# Designing a minibinder for an archaeal Brix domain protein

The binder covers a mixed surface of a probable Brix domain-containing ribosomal biogenesis protein from a Candidatus Bathyarchaeota archaeon, spanning arginine-rich loops, helices and strands bearing aromatic side chains. All structures and outcomes here are computed, and none has been checked by experiment.

Target: MILLTTSHRPTRRIRSLCNDLARSIPGLKRVNRGKMSLLEIAEKTLEMGAEKFIVVDRWKGGPGRIRLFKISNGSFGEIPPRLYISGVKLRREYKMPRDIVDKTISSLFLDASETVDREVERFRLSIADFLDLPAIKSLGETLNYEACMRISGGIDSWAYISFYLLSGNVEIGPRIKISHVVWDV

Starting binder: PSNAFWESMTEDEAYEYWKEHIAQDPDPDFVNFGNADDDDEEISESGLSSWEEDELELRRLRQ

This is the structural model for those sequences.
Amino acid sequence: MILLTTSHRPTRRIRSLCNDLARSIPGLKRVNRGKMSLLEIAEKTLEMGAEKFIVVDRWKGGPGRIRLFKISNGSFGEIPPRLYISGVKLRREYKMPRDIVDKTISSLFLDASETVDREVERFRLSIADFLDLPAIKSLGETLNYEACMRISGGIDSWAYISFYLLSGNVEIGPRIKISHVVWDV
Amino acid sequence: PSNAFWESMTEDEAYEYWKEHIAQDPDPDFVNFGNADDDDEEISESGLSSWEEDELELRRLRQ
Repeated sequence: MILLTTSHRPTRRIRSLCNDLARSIPGLKRVNRGKMSLLEIAEKTLEMGAEKFIVVDRWKGGPGRIRLFKISNGSFGEIPPRLYISGVKLRREYKMPRDIVDKTISSLFLDASETVDREVERFRLSIADFLDLPAIKSLGETLNYEACMRISGGIDSWAYISFYLLSGNVEIGPRIKISHVVWDV
Repeated sequence: PSNAFWESMTEDEAYEYWKEHIAQDPDPDFVNFGNADDDDEEISESGLSSWEEDELELRRLRQ
């Protein structure tokens, strides 16, 4: 389990992105930020029996950010990578039936079968590790999964995160356009 | 641009690069945060944006 929250006073798109992420990644539990400090978020994370939390915000009113935190030894800290996102495509923007838009994924793996650039490979393995997702390269190992996450390089962006239902191989969203990541957090 | 390119810049330089080159680049599949008609970001009574409130807390905890 991982607590998913926002900075204070999130915009509508930030809230929608968090809803889509919580529905797409098993073990992500969305918690409204309210007036809580990061320390109070860390305390709530421990009360839920978790050691990790995610904060989604907007930096300088520009790019979105996804920040990863881990709790250990009575304190918490940001861990790499920090993601900077230039754009998103929300589930509702895929023009799908409402029951697909609102679908909660119960079993998810990271599809590691695509050959990607070395820096993107480091990124996708780090994300799989943080999210406790199996990284699977072989199709024979995916029999019991409902969906997969893909992390791929792009023409107009450094990387993308996307989600697919295995039945029908249908992209359902969200899709996240990543401009860059920061490892020295 | 590569991660090395981004890491070579200060935060202010990276923001200006993002504004001039990333936010202005149209992408038909995406609504960009920077130039999207996202709703207004509310400012606290202290004049801080929400990301600044978290950043100040993190700086205090590192002391």

The binder has three helices, with a long loop before the third. Each trial makes substitutions in the reference, the best design so far. Residues are the binder's unless assigned to the target.

## The helices and the long loop

What does Tyr15Gln + Glu53Lys do, when Tyr15 rests on target Trp59 and Lys60, and Glu53 pairs with target Arg9? The design ranks worse. It has no reliable pose, but losing a ring and placing lysine near arginine are both plausible costs.

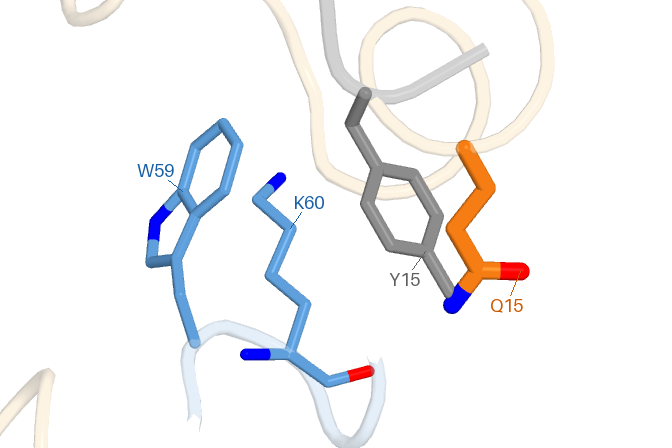
Tyr15Gln, overlaid on the earlier pose near target Trp59 and Lys60, with the old side chain gray, the new orange and target residues blue. In every panel, a dashed line is a polar contact in that particular model; the text follows the consensus of the predictions, so the two can differ.

Phe30 lies among target Gly87, Val88, Tyr160, Arg175 and Lys177, while Glu57 hydrogen-bonds to the backbone of target Leu38 and Leu39. How does Phe30Val + Glu57Arg fare? Predicted affinity falls sharply, and the pose is uncertain. Valine probably underfills the ring's site, and arginine cannot accept hydrogen bonds as glutamate does.

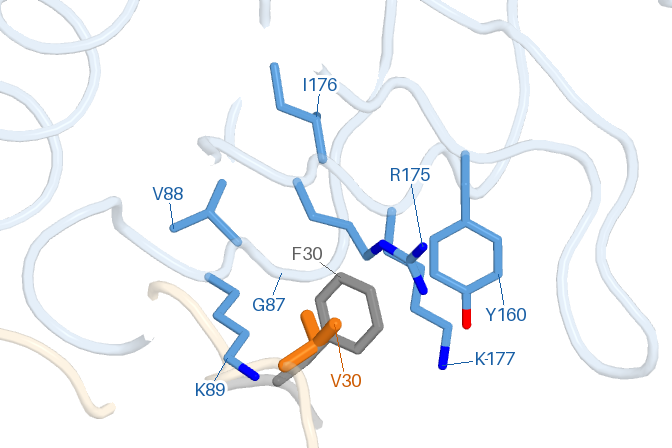
Phe30Val near target Val88, Tyr160, Arg175 and Lys177.

What follows from Val31Gly + Leu58Ile, given that Val31 contacts target Arg13 and Val88, and Leu58 meets target Leu38 and Phe69? The ranking hardly moves. Isoleucine keeps both partners, as suits a similar hydrophobic residue. Gly31 loses steady contact, suggesting that valine's interactions are dispensable.

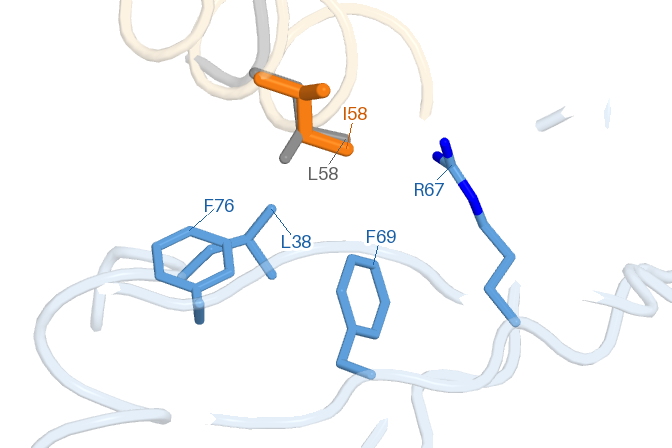
Leu58Ile near target Leu38 and Phe69.

And Val31Pro + Ile43Leu, which replaces the same valine and an isoleucine grazing target Arg9? Predicted affinity rises, and both substitutions enter the reference. Pro31 retains the Arg13 contact and the backbone hydrogen bond to target Val88, while Leu43 stays peripheral. Proline may stiffen the loop usefully, though its effect is not isolated.

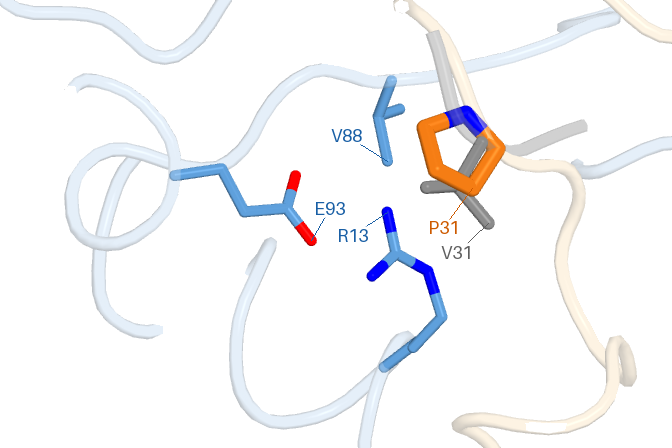
Val31Pro near target Arg13 and Val88.

Asp39 lies against target Thr11 and Arg12, and Leu58 against target Leu38 and Phe69. What happens with Asp39His + Leu58Trp? The modelled interaction weakens. Trp58 reaches further, to target Phe76, Gly77 and Glu78, but His39 loses its hold and Glu55 loses a salt bridge to target Arg67. The wider hydrophobic contact apparently cannot compensate.

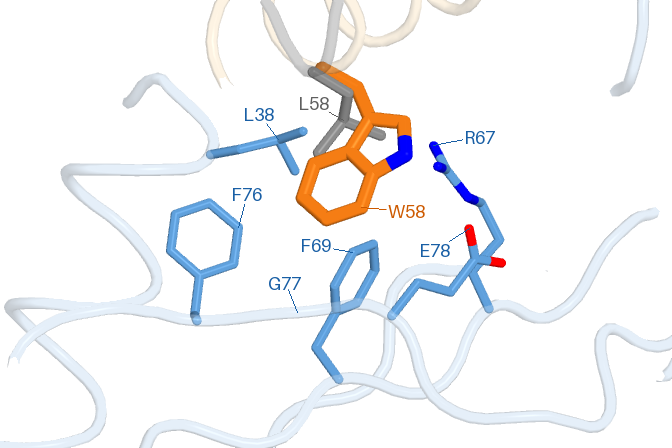
Leu58Trp near target Leu38, Phe69 and Phe76.

## Around target residues 7 to 13

What about Pro31Val + Gly34Phe + Ser50Asp + Glu53Ala? Pro31 contacts target Arg13 and Val88, Gly34 skims target Arg58, Ser50 bonds to target Ser7 and His8, and Glu53 to target His8 and Arg9.

The combination is expected to hurt. Asp50 forms a salt bridge with target Arg9 and Phe34 reaches target Gly62, but Ala53 has no lasting contact. Losing the glutamate or the proline may outweigh those gains.

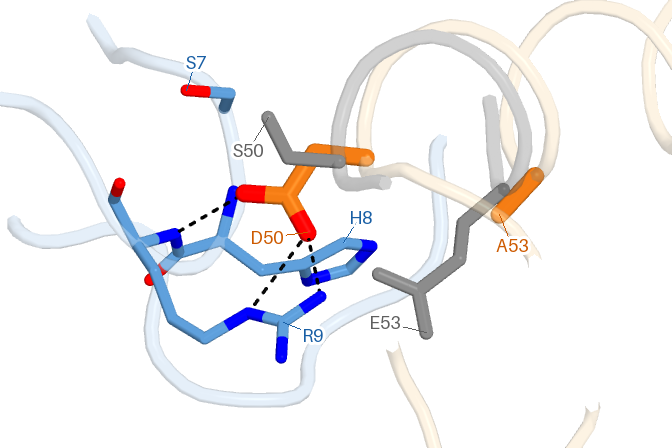
Ser50Asp + Glu53Ala near target Ser7, His8 and Arg9.

Glu16 has no stable target partner, while Ser50 hydrogen-bonds to target Ser7 and His8. Where does Glu16Ala + Ser50Ala rank? It is about level with the reference, which stays. Ala50 simply rests on target His8, so the serine's hydrogen bonds seem to add little.

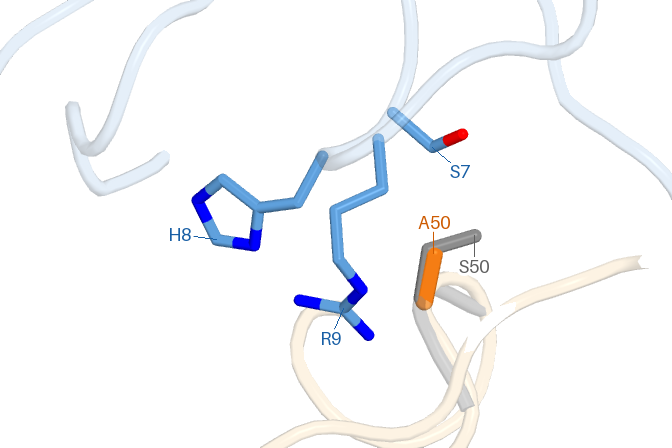
Ser50Ala near target Ser7, His8 and Arg9.

How does Gly34Ala + Asp40Glu + Ser44Gly + Ser50Ala compare, replacing that serine and residues that brush target Arg58, Thr11 and Arg9, respectively? It is predicted to boost binding and becomes the reference. The new loop residues remain marginal, but Asp37 replaces Asp38 in hydrogen-bonding to target Thr11, and Ala36 meets target Arg13. The loop may sit better, though no single substitution can be credited.

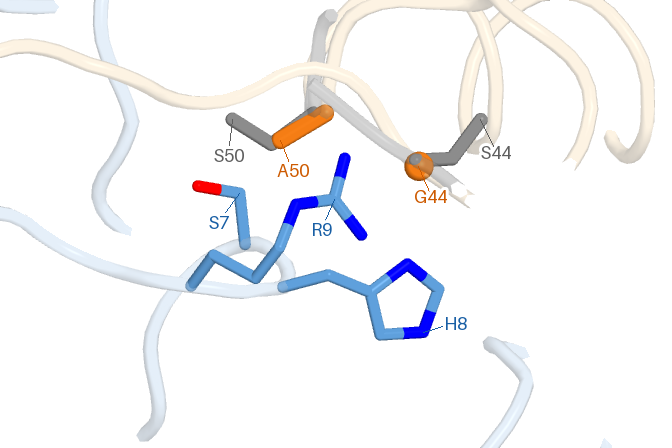
Ser50Ala + Ser44Gly near target Ser7, His8 and Arg9.

## The site between target Arg58 and Val88

Phe33 nestles among target Arg13, Ile14, Arg58, Gly64 and Val88, and Glu41 leans on target Arg58. Asn32 grazes target Ser86 and Gly87, and Leu43 target Arg9. What comes of Asn32Phe + Phe33Tyr + Glu41Ala + Leu43Met?

Predicted affinity drops. Phe32 takes up target Gly64, Gly87 and Val88, Tyr33 shifts toward target Gly62 and Pro63, and Ala41 leaves Arg58. The added ring or hydroxyl may displace residue 33 from its hydrophobic partners.

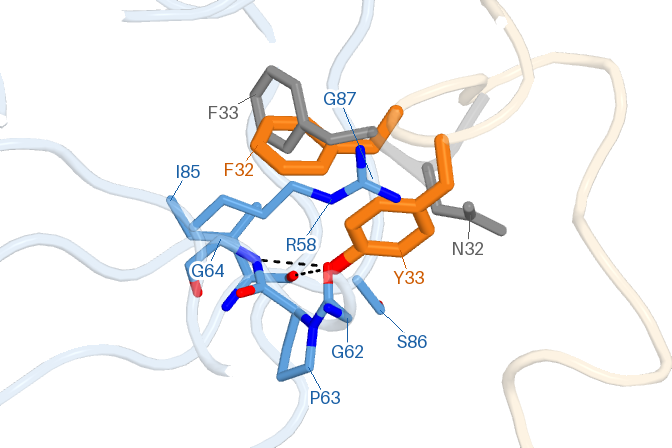
Phe33Tyr + Asn32Phe near target Arg58, Gly62, Pro63 and Gly87.

What is the effect of Phe33Asn + Leu48Gln, exchanging that phenylalanine and a leucine at the edge of target Arg9? The design ranks worse. Gln48 makes a backbone hydrogen bond to Arg9, but Asn33 makes only glancing contacts, and Pro31 loses its bond to target Val88. Asparagine is probably too small and polar here.

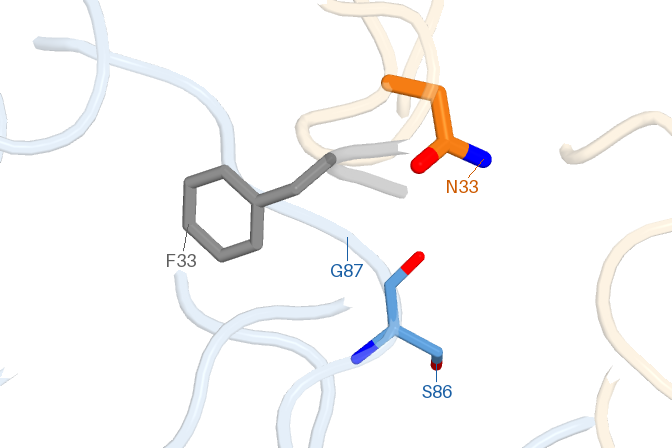
Phe33Asn near target Ser86 and Gly87, with the old binder overlaid on the new pose.

## Around target Trp59 and Lys60

Trp18 covers target Gly62 and Pro63, Asp39 contacts target Thr11 and Arg12, Glu41 meets target Arg58, and Gly44 skims target Arg9. How does Trp18Ser + Asp39Gln + Glu41Trp + Gly44Asp perform?

The modelled interaction gets much weaker. Ser18 hardly reaches the target, Gln39 disengages, and Trp41 moves to target Gly61. Removing a broad ring and two acids near arginines probably adds up.

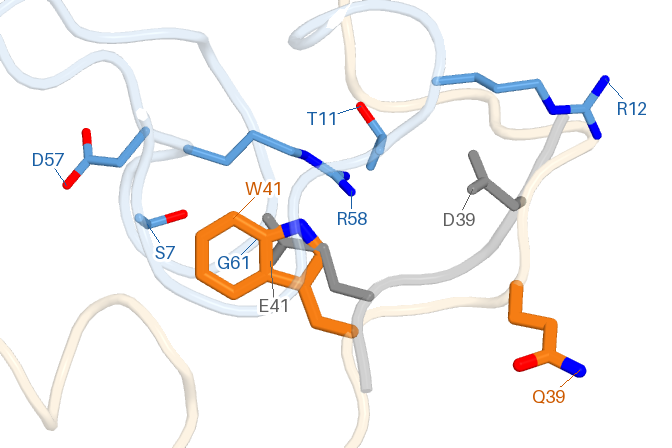
Glu41Trp + Asp39Gln near target Thr11, Arg12, Arg58 and Gly61.

What does Glu11Ile + Tyr15Val bring, when both original residues touch target Trp59 and Tyr15 also reaches target Lys60? It is predicted to diminish binding. Both replacements keep Trp59, but Val15 loses Lys60 and the hydrogen bond to its backbone. Tyrosine's reach may matter, consistent with the glutamine trial.

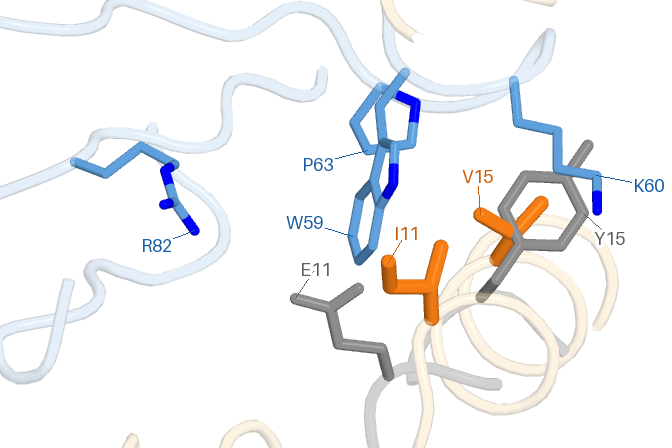
Tyr15Val + Glu11Ile near target Trp59 and Lys60.

Ala14 just reaches target Trp59, and Ser49 target Arg9. What results from Ala14Arg + Ser49Leu? The pair is expected to help and joins the reference. Arg14 extends toward target His180 and Val182, and Leu49 toward target Lys60 and Gly61. These contacts are light, and Asp12 and Tyr15 lose their polar bonds to Lys60, so the gain has no clear explanation.

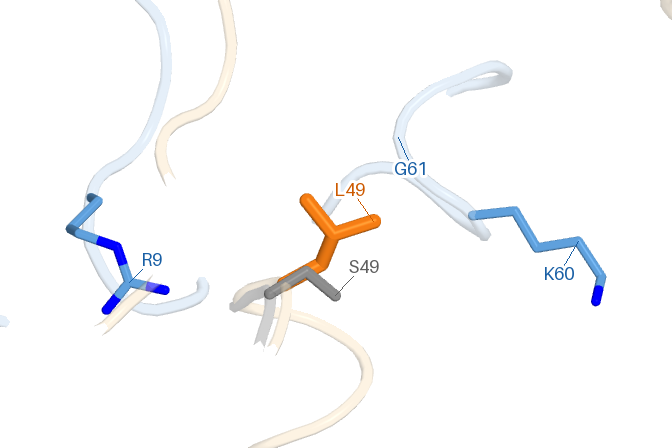
Ser49Leu near target Arg9, Lys60 and Gly61.

## The loop and the outer helices

Asn3 contacts target Trp158, His180 and Val181, Phe33 sits between target Ile14 and Val88, Glu41 meets target Arg58, and Glu57 bonds to target Leu38 and Leu39. What happens with Asn3His + Phe33Tyr + Glu41Asp + Glu57Pro?

Predicted affinity falls steeply, and no dependable pose emerges. Proline would remove the carboxylate and could distort the third helix, but any of the substitutions may contribute.

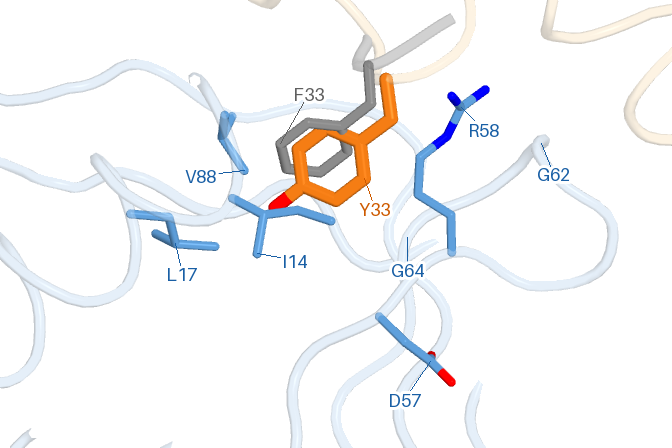
Phe33Tyr near target Ile14, Arg58 and Val88.

How about Leu43Ser + Trp51Tyr, where Leu43 grazes target Arg9 and Trp51 rests on target Trp59 and Lys60? The variant ranks worse. Tyr51 keeps both partners, while Asp38 takes over Asp37's hydrogen bonds to target Thr11 and Arg13. Either the smaller ring or the shifted loop could be responsible.

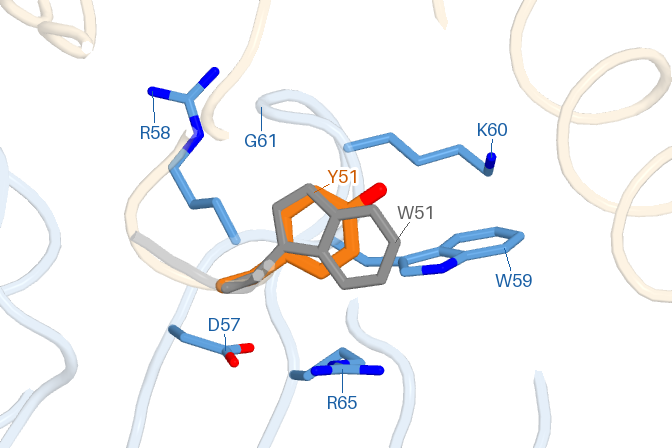
Trp51Tyr near target Trp59 and Lys60.

Glu41 lies on target Arg58, and Glu57 bonds to the backbone of target Leu38 and Leu39. What does Glu41Asn + Glu57Thr do? The modelled interaction weakens greatly. Asn41 disengages, and Thr57 touches Leu38 without either hydrogen bond. Glutamate likely caps the start of a target helix there, a job for which threonine seems too short.

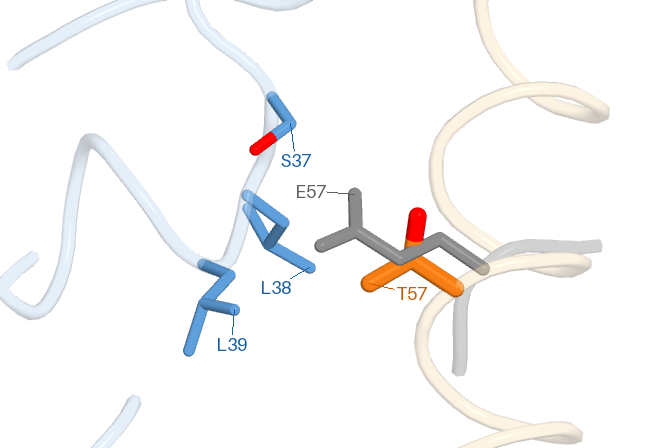
Glu57Thr near target Ser37, Leu38 and Leu39.

## What this target wants

The best design carries Ala14Arg + Val31Pro + Gly34Ala + Asp40Glu + Ile43Leu + Ser44Gly + Ser49Leu + Ser50Ala. It ranks far above the start, with a confidently predicted interface.

Final binder: PSNAFWESMTEDERYEYWKEHIAQDPDPDFPNFANADDDEEELGESGLLAWEEDELELRRLRQ

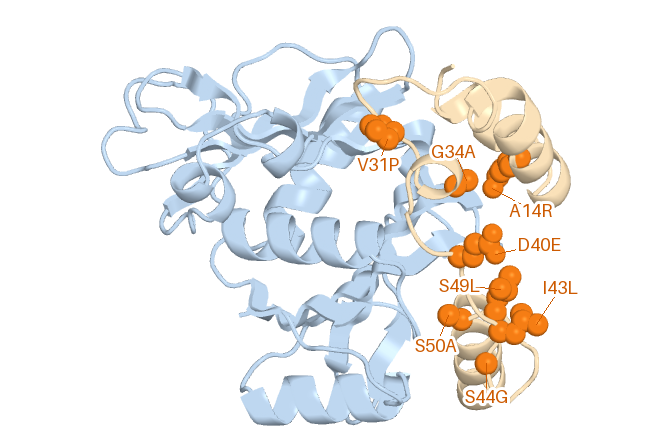
The final complex, with the target pale blue, the binder pale orange and side chains that differ from the start as orange spheres.

The predictions favor keeping an aromatic core: Phe30 by target Tyr160, Phe33 by target Ile14 and Val88, Trp18 over target Pro63, and Tyr15 and Trp51 on target Trp59 and Lys60. They also favor acids facing the target's arginines: Asp37 and Glu41 at Arg58, Asp39 at Arg12 and Glu53 at Arg9. Glu57 against the target backbone stands out, since every variant replacing it ranks far worse.

A medium hydrophobic residue suits position 58, alanine suffices at 50, and proline fits at 31. Because substitutions come in groups, each preference is an inference. The predictions argue against shrinking the rings, adding a hydroxyl at 33, or trading those acids for bulk elsewhere.